Engineer: An arginine sits on a strand at the site we want to cover in this DUF6843 domain-containing protein from Paenibacillaceae.

The target sequence is: MKQMLLAILCLALTVGCASPYQRGTYDLYLIPQGYEGIIRVIYNVKGAPLLEREGKYDVIPVDSNGKYETSNPMYDYGEVIDQYFYVDEKGNRTAIDPTCVNIRGTGGTSVGGVETHHTEIEVTNSLCGEDFMLHGSNRS

The starting minibinder, 78 residues long, is: MEEEEEKVLRKLLSYYKKMKKEAKKLGYLEVDYKEGRVYFYIIDKNGKVIEWQVPRFYKKQRKYLERAYKRLIRIIKQ

Computed backbone of the complex, before any changes:
């Protein structure tokens, strides 16, 4: 029987947790100030760091190439409730308008028996608006 | 016709067009709707899934997702 990724952290206090835990994502993207383009987070990477937490949010410190790798598994089974910030060289955070972010999707690949999972968003400072939010910078 | 439904369909079509091109070199594309999500699979010549993509949507968009999926399937069958 193929496993579905289950919420392994069902607390002992709730012994009757028999189905996959479904919740939205709680990701906090820290994006280098001035970055525009695709952001790709790669999950399930052996040897990569776990994500730091701030409250209930997993903090994703996006690098200057728009990427980040983590050993965290990908738990996204529900609503998108992510937060997005630009971070300047002084560490100041500025919230990014949601119409400047396209929440592309999730996925994975299996190559040579090695499976990785990813999520992608796109961020812009020049194309903000509902059309960008839904389609990003191109329509391919 | 709802504007939000059209936007959802447009995103699904974008995924379809991109992945159909990729699939031609590797195998074939399968599209499925289950558990409130649309799945795009590239399946190789041995029947193995080698790539998958799941477009994400905001809560207000998800109520149009099944109808947009059905419209996508009708377009694909043409």
């Amino acid at each position: 029987m193929k496993q579905m990724l289950l919420a392994i952290l069902c607390l002992a206090l709730t012994v009757g947790c028999a189905s996959p835990y479904q919740r939205g994502t709680y990701d906090l993207y820290l994006i280098p100030q001035g970055y525009e383009g695709i952001i790709r987070v790669i999950y399930n990477v052996k040897g990569a760091p776990l994500l730091e937490r701030e409250g209930k949010y997993d903090v994703i410190p996006v690098d200057s190439n728009g990427k980040y790798e983590t050993s965290n598994p990908m738990y996204d089974y529900g609503e998108v409730i992510d937060q997005y910030f630009y971070v300047d060289e002084k560490g100041n955070r500025t919230a990014i308008d949601p119409t400047c972010v396209n929440i592309r999707g999730t996925g994975g690949t299996s190559v040579g028996g090695v499976e990785t999972h990813h999520t992608e968003i796109e961020v812009t400072n020049s194309l903000c608006g509902e059309d960008f939010m839904l389609h990003g910078s191109n329509r391919s | 016709m709802e504007e939000e439904e059209e936007k959802v369909l447009r995103k699904l079509l974008s995924y379809y067009k991109k992945m159909k091109k990729e699939a031609k070199k590797l195998g074939y594309l399968e599209v499925d709707y289950k558990e409130g999500r649309v799945y795009f699979y590239i399946i190789d010549k041995n029947g193995k899934v080698i790539e998958w993509q799941v477009p994400r949507f905001y809560k207000k968009q998800r109520k149009y997702l099944e109808r947009a999926y059905k419209r996508l399937i009708r377009i694909i069958k043409q």

Analyst: That arginine is target R104. The binder's third strand pairs with the target backbone from there to S110, while its first helix reaches target E130, L134 and H135. All structures and binding effects here are model predictions, not experimental findings.

Engineer: What consequence do E35→D and W52→Y have for binding?

Analyst: Predicted binding becomes stronger. On the binder's third strand, Y52 keeps the tryptophan's backbone pairing with target G108, gives up packing on T109 and E115, and adds a hydrogen bond to target H117. Binder loop position 35 has no lasting contact either way. The tyrosine is the likelier cause, though not isolated, and both changes enter the current lead.

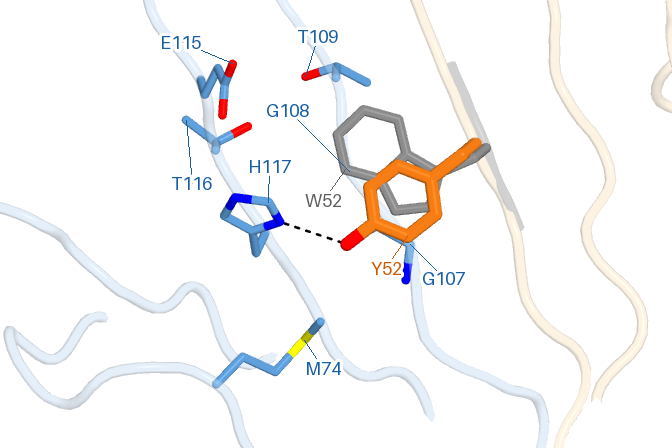
W52→Y, old side chain gray and new orange, with target residues including G107, G108 and H117 in blue. In every panel, a dashed line is a polar contact in that particular model; the text counts only contacts that most of the models share.

Engineer: Do K18→E and F57→Y hurt or help?

Analyst: They hurt predicted binding badly. In the binder's first helix, E18 turns a like-charge approach to target R104 into a salt bridge, while loop residue 57 still only grazes the target. But the pose shifts and binder R56 loses target D76 and G78. Neither change can be blamed alone.

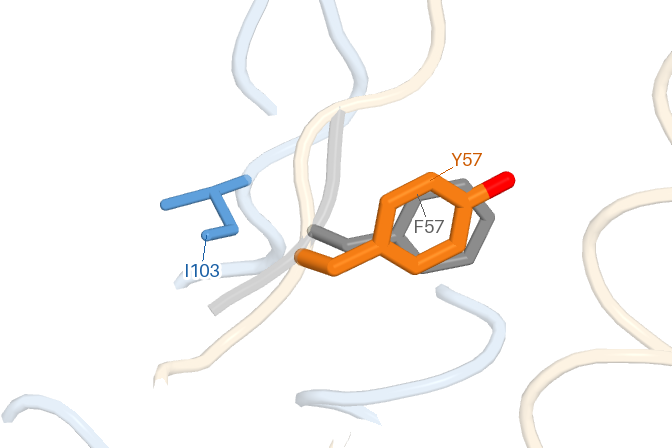
F57→Y beside target I103.

Engineer: Should Q61→I be considered a gain-of-binding change?

Analyst: No, it is predicted to be neutral. The second-helix glutamine only brushes target L134, and isoleucine packs against it. Binder K7 loses its own packing there, however, so the rearrangements may cancel. The current lead keeps Q61.

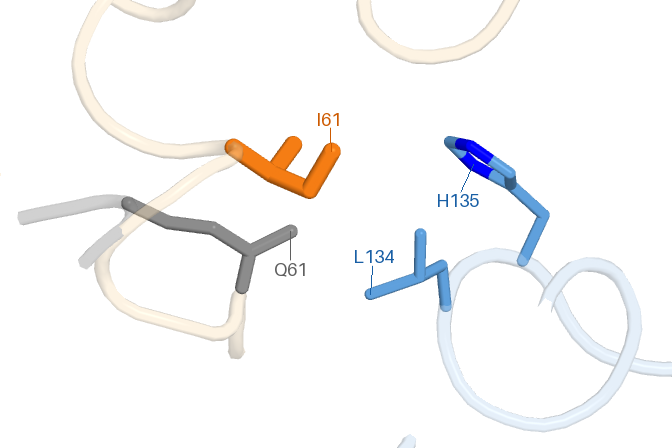
Q61→I with target L134 and H135.

Engineer: Might the Y52→F candidate bind more poorly?

Analyst: Yes, poorer binding is expected. Phenylalanine preserves the backbone pairing and the packing on target G107, G108 and H117, but lacks the hydroxyl and loses the hydrogen bond to H117. That suggests the bond is useful, and Y52 stays.

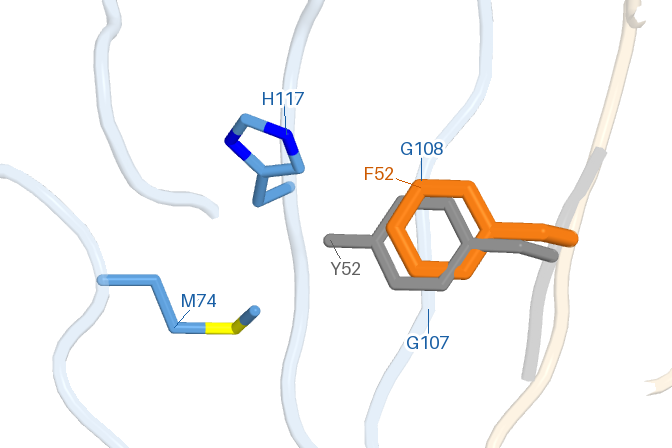
Y52→F with target M74, G107, G108 and H117.

Engineer: What do Q53→G and Y58→F do to binding?

Analyst: It becomes much weaker in the model. Binder loop residue 58 keeps target I103 but loses M133. Binder Q53 makes only glancing contacts, yet glycine could loosen the pairing strand it sits in. Either change may contribute.

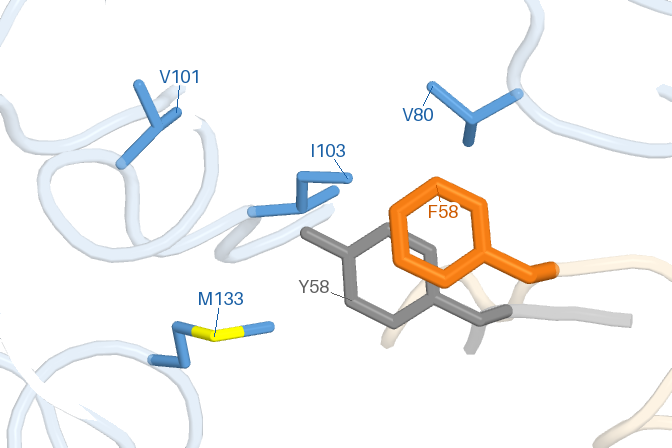
Y58→F with target V80, V101, I103 and M133.

Engineer: Say whether R56→H hurts or helps.

Analyst: It helps predicted binding, and H56 joins the current lead. This loop arginine reaches target T25, D76 and G78; histidine gives those up, rests on I103 and keeps the backbone pairing with R104. The pose shifts, adding hydrogen bonds from binder Y58 to the target I103 backbone and from binder E4 to target H135, plus a salt bridge from binder K7 to target D131. The shorter side chain may let the whole binder settle better.

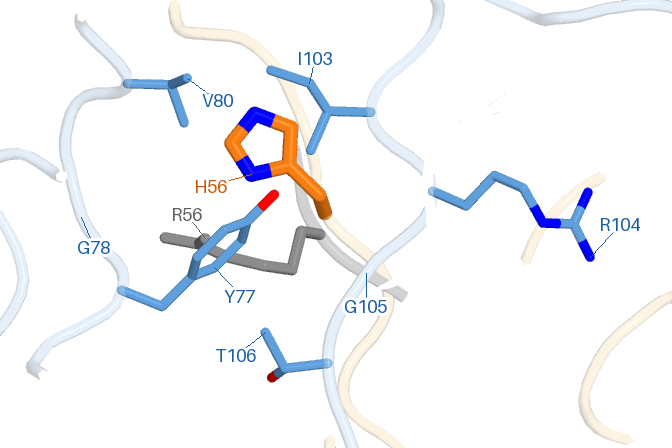
R56→H with target residues including V80, I103 and R104.

Engineer: Is Y15→F with F57→P a gain-of-binding candidate?

Analyst: No, a large loss is predicted. First-helix Y15 hydrogen-bonds to the target R104 backbone, whereas phenylalanine merely lies against that residue. Binder position 57 has no stable contact before or after, but proline could distort its loop. The pose moves, and the causes cannot be separated.

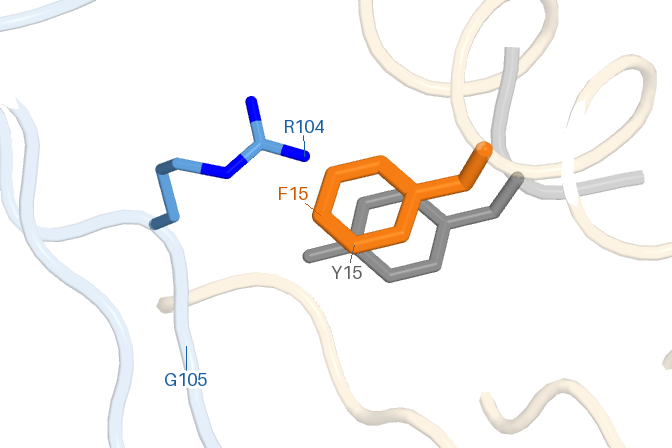
Y15→F with target R104 and G105.

Engineer: Might Y15→F bind more poorly when paired with K18→R?

Analyst: Yes, far poorer binding than the current lead's is expected. The bond to the target R104 backbone disappears again and the pose shifts. Binder position 18, previously without steady contact, now brings a positive charge near that arginine. Both Y15→F candidates point toward a role for the hydroxyl, though neither isolates it.

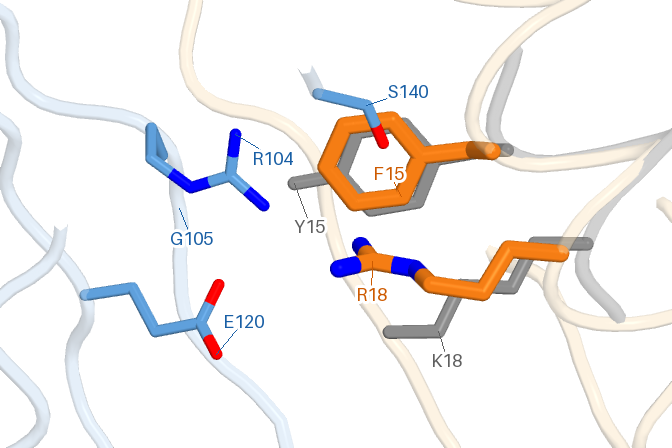
Y15→F and K18→R with target R104, G105, E120 and S140.

Engineer: What follows from K7→F and H56→R?

Analyst: Computed binding becomes weaker. In the first helix, F7 still leans on target H135 but cannot form the lysine's salt bridge with D131. Binder R56 packs more widely than histidine, across target V80, I103, G105 and T106, in an altered pose. The lost charge and the restored arginine are both plausible costs.

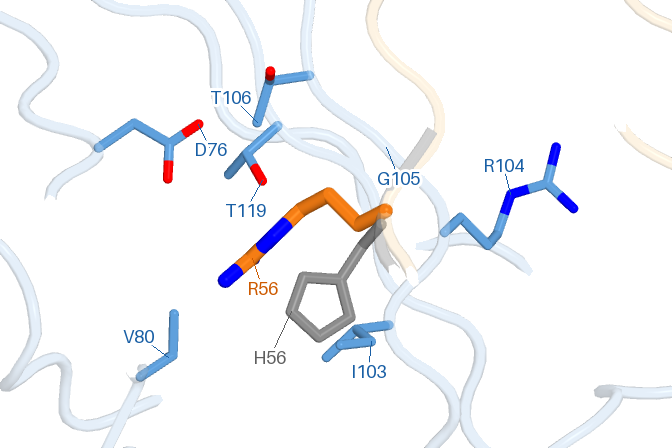
H56→R with target residues including V80, I103, G105 and T106.

Engineer: Does Y41→L hurt or help?

Analyst: Neither, by the prediction. This position on the binder's second strand holds no persistent target contact with either side chain, which may explain its tolerance. Y41 stays.

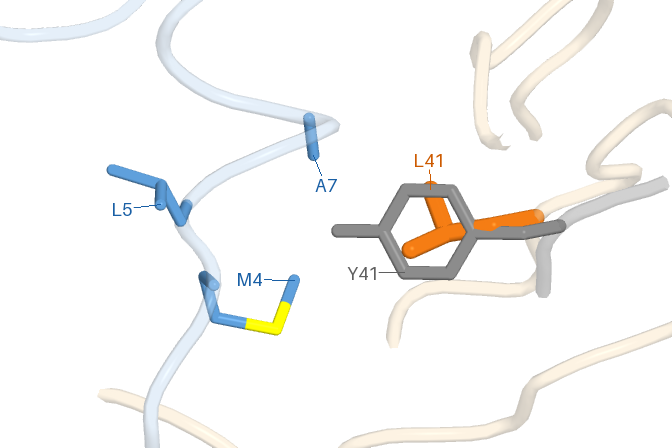
Y41→L with target M4, L5 and A7.

Engineer: Should K18→R with H56→R count as a gain?

Analyst: No, it is predicted to lose binding. Binder R56 recovers target T25, D76 and G78, but the pose shifts and binder E4 and K7 lose their links to target H135 and D131. Binder R18 also approaches the like-charged target R104. This fits a preference for histidine at 56, although repulsion may share the blame.

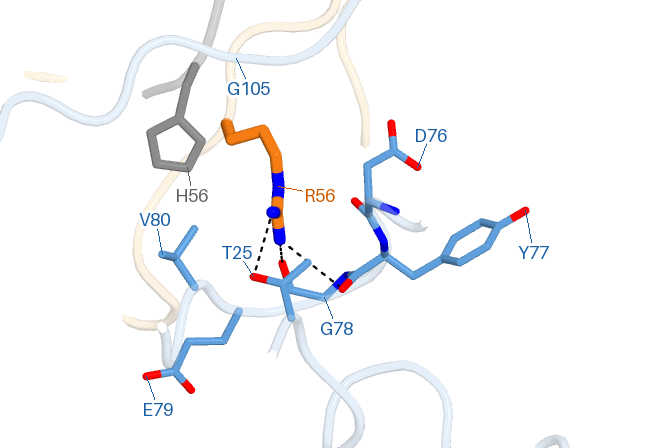
H56→R with target residues including T25, D76 and G78.

Engineer: Might S14→N with K59→R bind more poorly?

Analyst: No, similar binding is expected. First-helix position 14 trades a hydrogen bond to target S140 for packing. In the second helix, R59 forms a salt bridge with target E79 that the lysine lacks, without a net benefit. Neither change is kept.

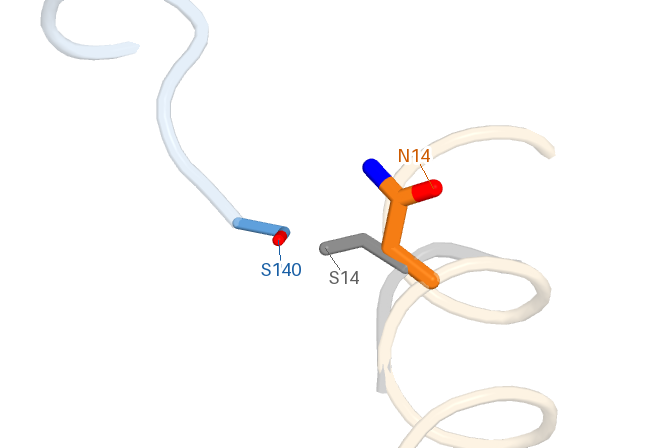
S14→N beside target S140.

Engineer: What consequence does Y58→D have?

Analyst: Predicted binding becomes far weaker. The tyrosine lies against target I103, M133 and L134 and hydrogen-bonds to the backbones of I103 and M133. Aspartate keeps none of this, and the binder shifts. A short, charged side chain appears ill suited to this largely hydrophobic patch.

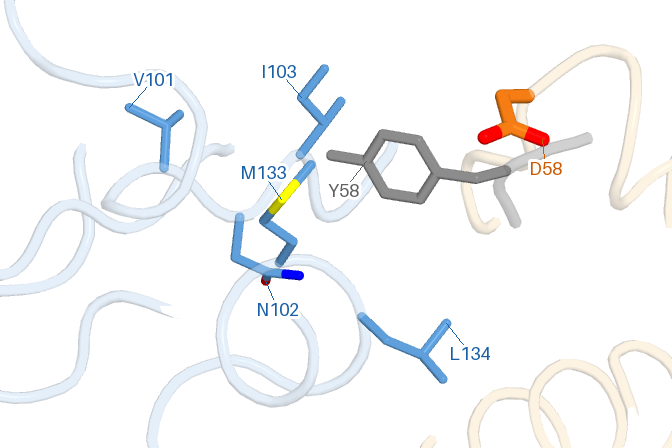
Y58→D with target residues including I103, M133 and L134.

Engineer: Say whether Y58→F with Q61→K hurts or helps.

Analyst: It hurts in the model. Binder F58 retains only the packing on target I103, losing the tyrosine's hydrogen bonds. Binder Q61, which in the current lead packs against target L134 and bonds to its backbone, becomes a lysine that scarcely reaches it. A ring alone may be insufficient at 58, but the second change clouds that inference.

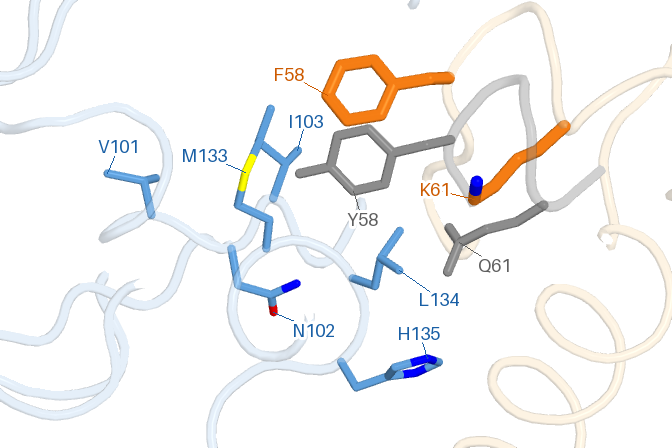
Y58→F and Q61→K with target residues including I103, M133 and L134.

Engineer: Is I50→V a gain-of-binding change?

Analyst: No, predicted binding is neutral. This third-strand residue pairs with target S110 through its backbone, which valine, another strand-friendly residue, offers equally well. I50 remains.

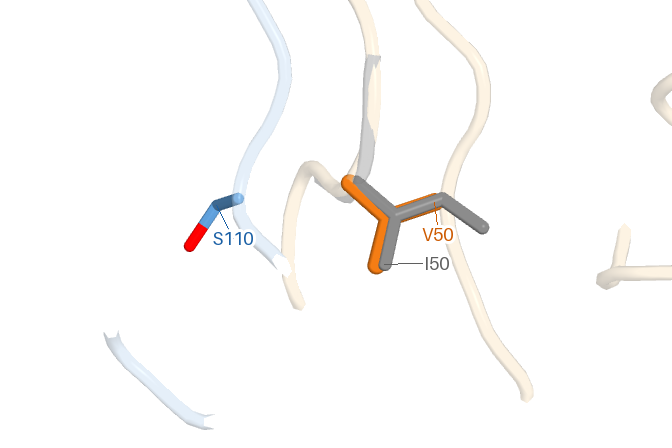
I50→V beside target S110.

Engineer: Might R62→Y be expected to bind more poorly?

Analyst: Yes, much poorer binding is predicted. The second-helix arginine has no regular target contact, while tyrosine packs against target G78 and E79 and bonds to the G78 backbone. However, the pose shifts, separating binder H56 from target I103 and breaking the bonds from binder E4 and K7 to target H135 and D131. The new contact seems to come at the expense of a better seating.

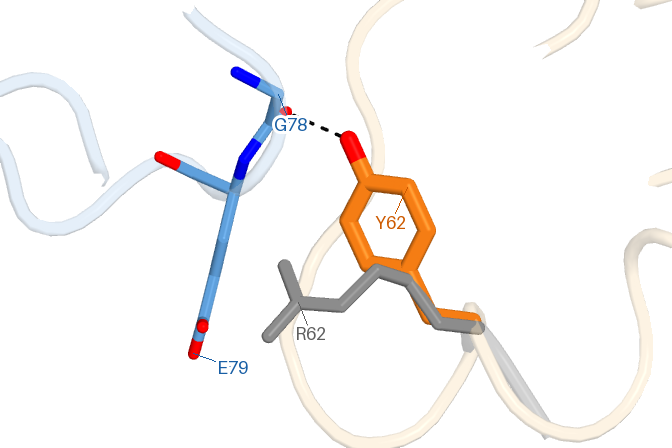
R62→Y with target G78 and E79, the old binder laid onto the new pose.

Engineer: What does S14→N do by itself?

Analyst: Modelled binding is essentially unchanged. The serine's hydrogen bond to target S140 gives way to a faint touch on N138, and the pose moves. That bond looks dispensable, but the current lead keeps S14.

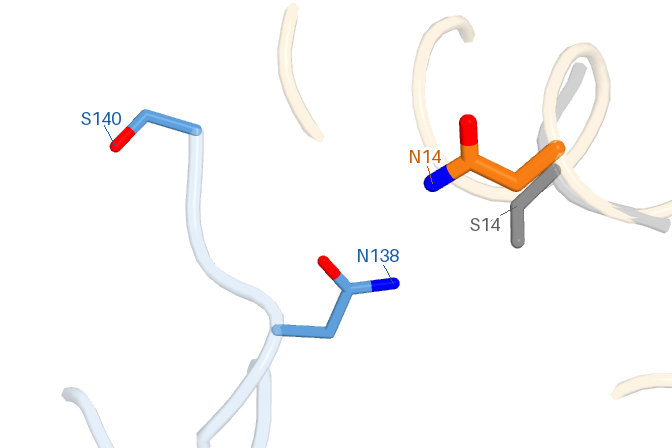
S14→N with target N138 and S140.

Engineer: Do E30→K and I50→V hurt or help?

Analyst: Neither, according to the prediction. First-strand E30 only skims target M1 and K2, and lysine makes no lasting contact, so there is little to lose. Binder V50 preserves the backbone pairing with target S110. Neither change is carried forward.

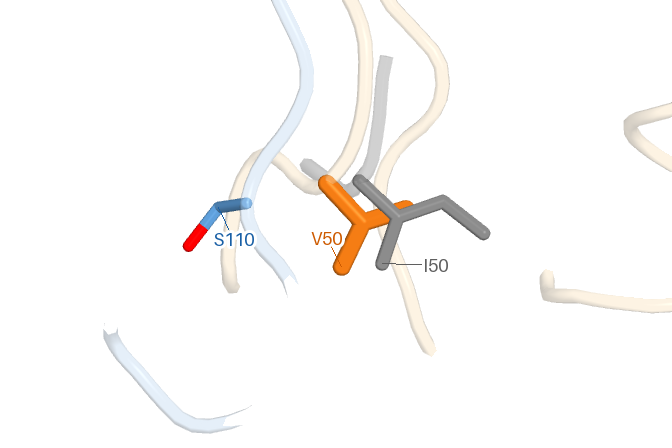
I50→V next to target S110.

Engineer: Which design comes out best overall?

Analyst: The one carrying E35→D, W52→Y and R56→H. It is predicted to bind far better than the start, with a confidently modelled interface.

Its sequence is: MEEEEEKVLRKLLSYYKKMKKEAKKLGYLEVDYKDGRVYFYIIDKNGKVIEYQVPHFYKKQRKYLERAYKRLIRIIKQ

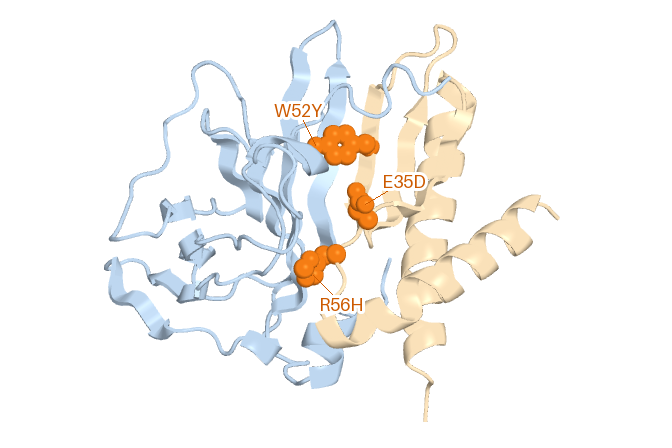
The whole final complex, target pale blue and binder pale orange, with the side chains from E35→D, W52→Y and R56→H as orange spheres.

Engineer: So what does this target want from a binder?

Analyst: The predictions favor backbone pairing from binder positions 50, 52, 54 and 56 to target S110, G108, T106 and R104. Along that stretch they prefer tyrosine at 52, able to hydrogen-bond to target H117, and histidine over arginine at 56. At binder 58 they favor tyrosine, which combines packing and backbone hydrogen bonds around target I103 and M133. Less certainly, since the evidence comes from paired changes, they favor binder Y15 bonding to the target R104 backbone and binder K7 facing target D131.

Binder positions 14, 41 and 50 tolerate the changes tried. The predictions argue against aspartate at 58 and tyrosine at 62, and cast suspicion on glycine at 53, proline at 57 and arginine at 18. Above all, they favor keeping the strand, loop and first helix seated together over adding a contact that displaces them.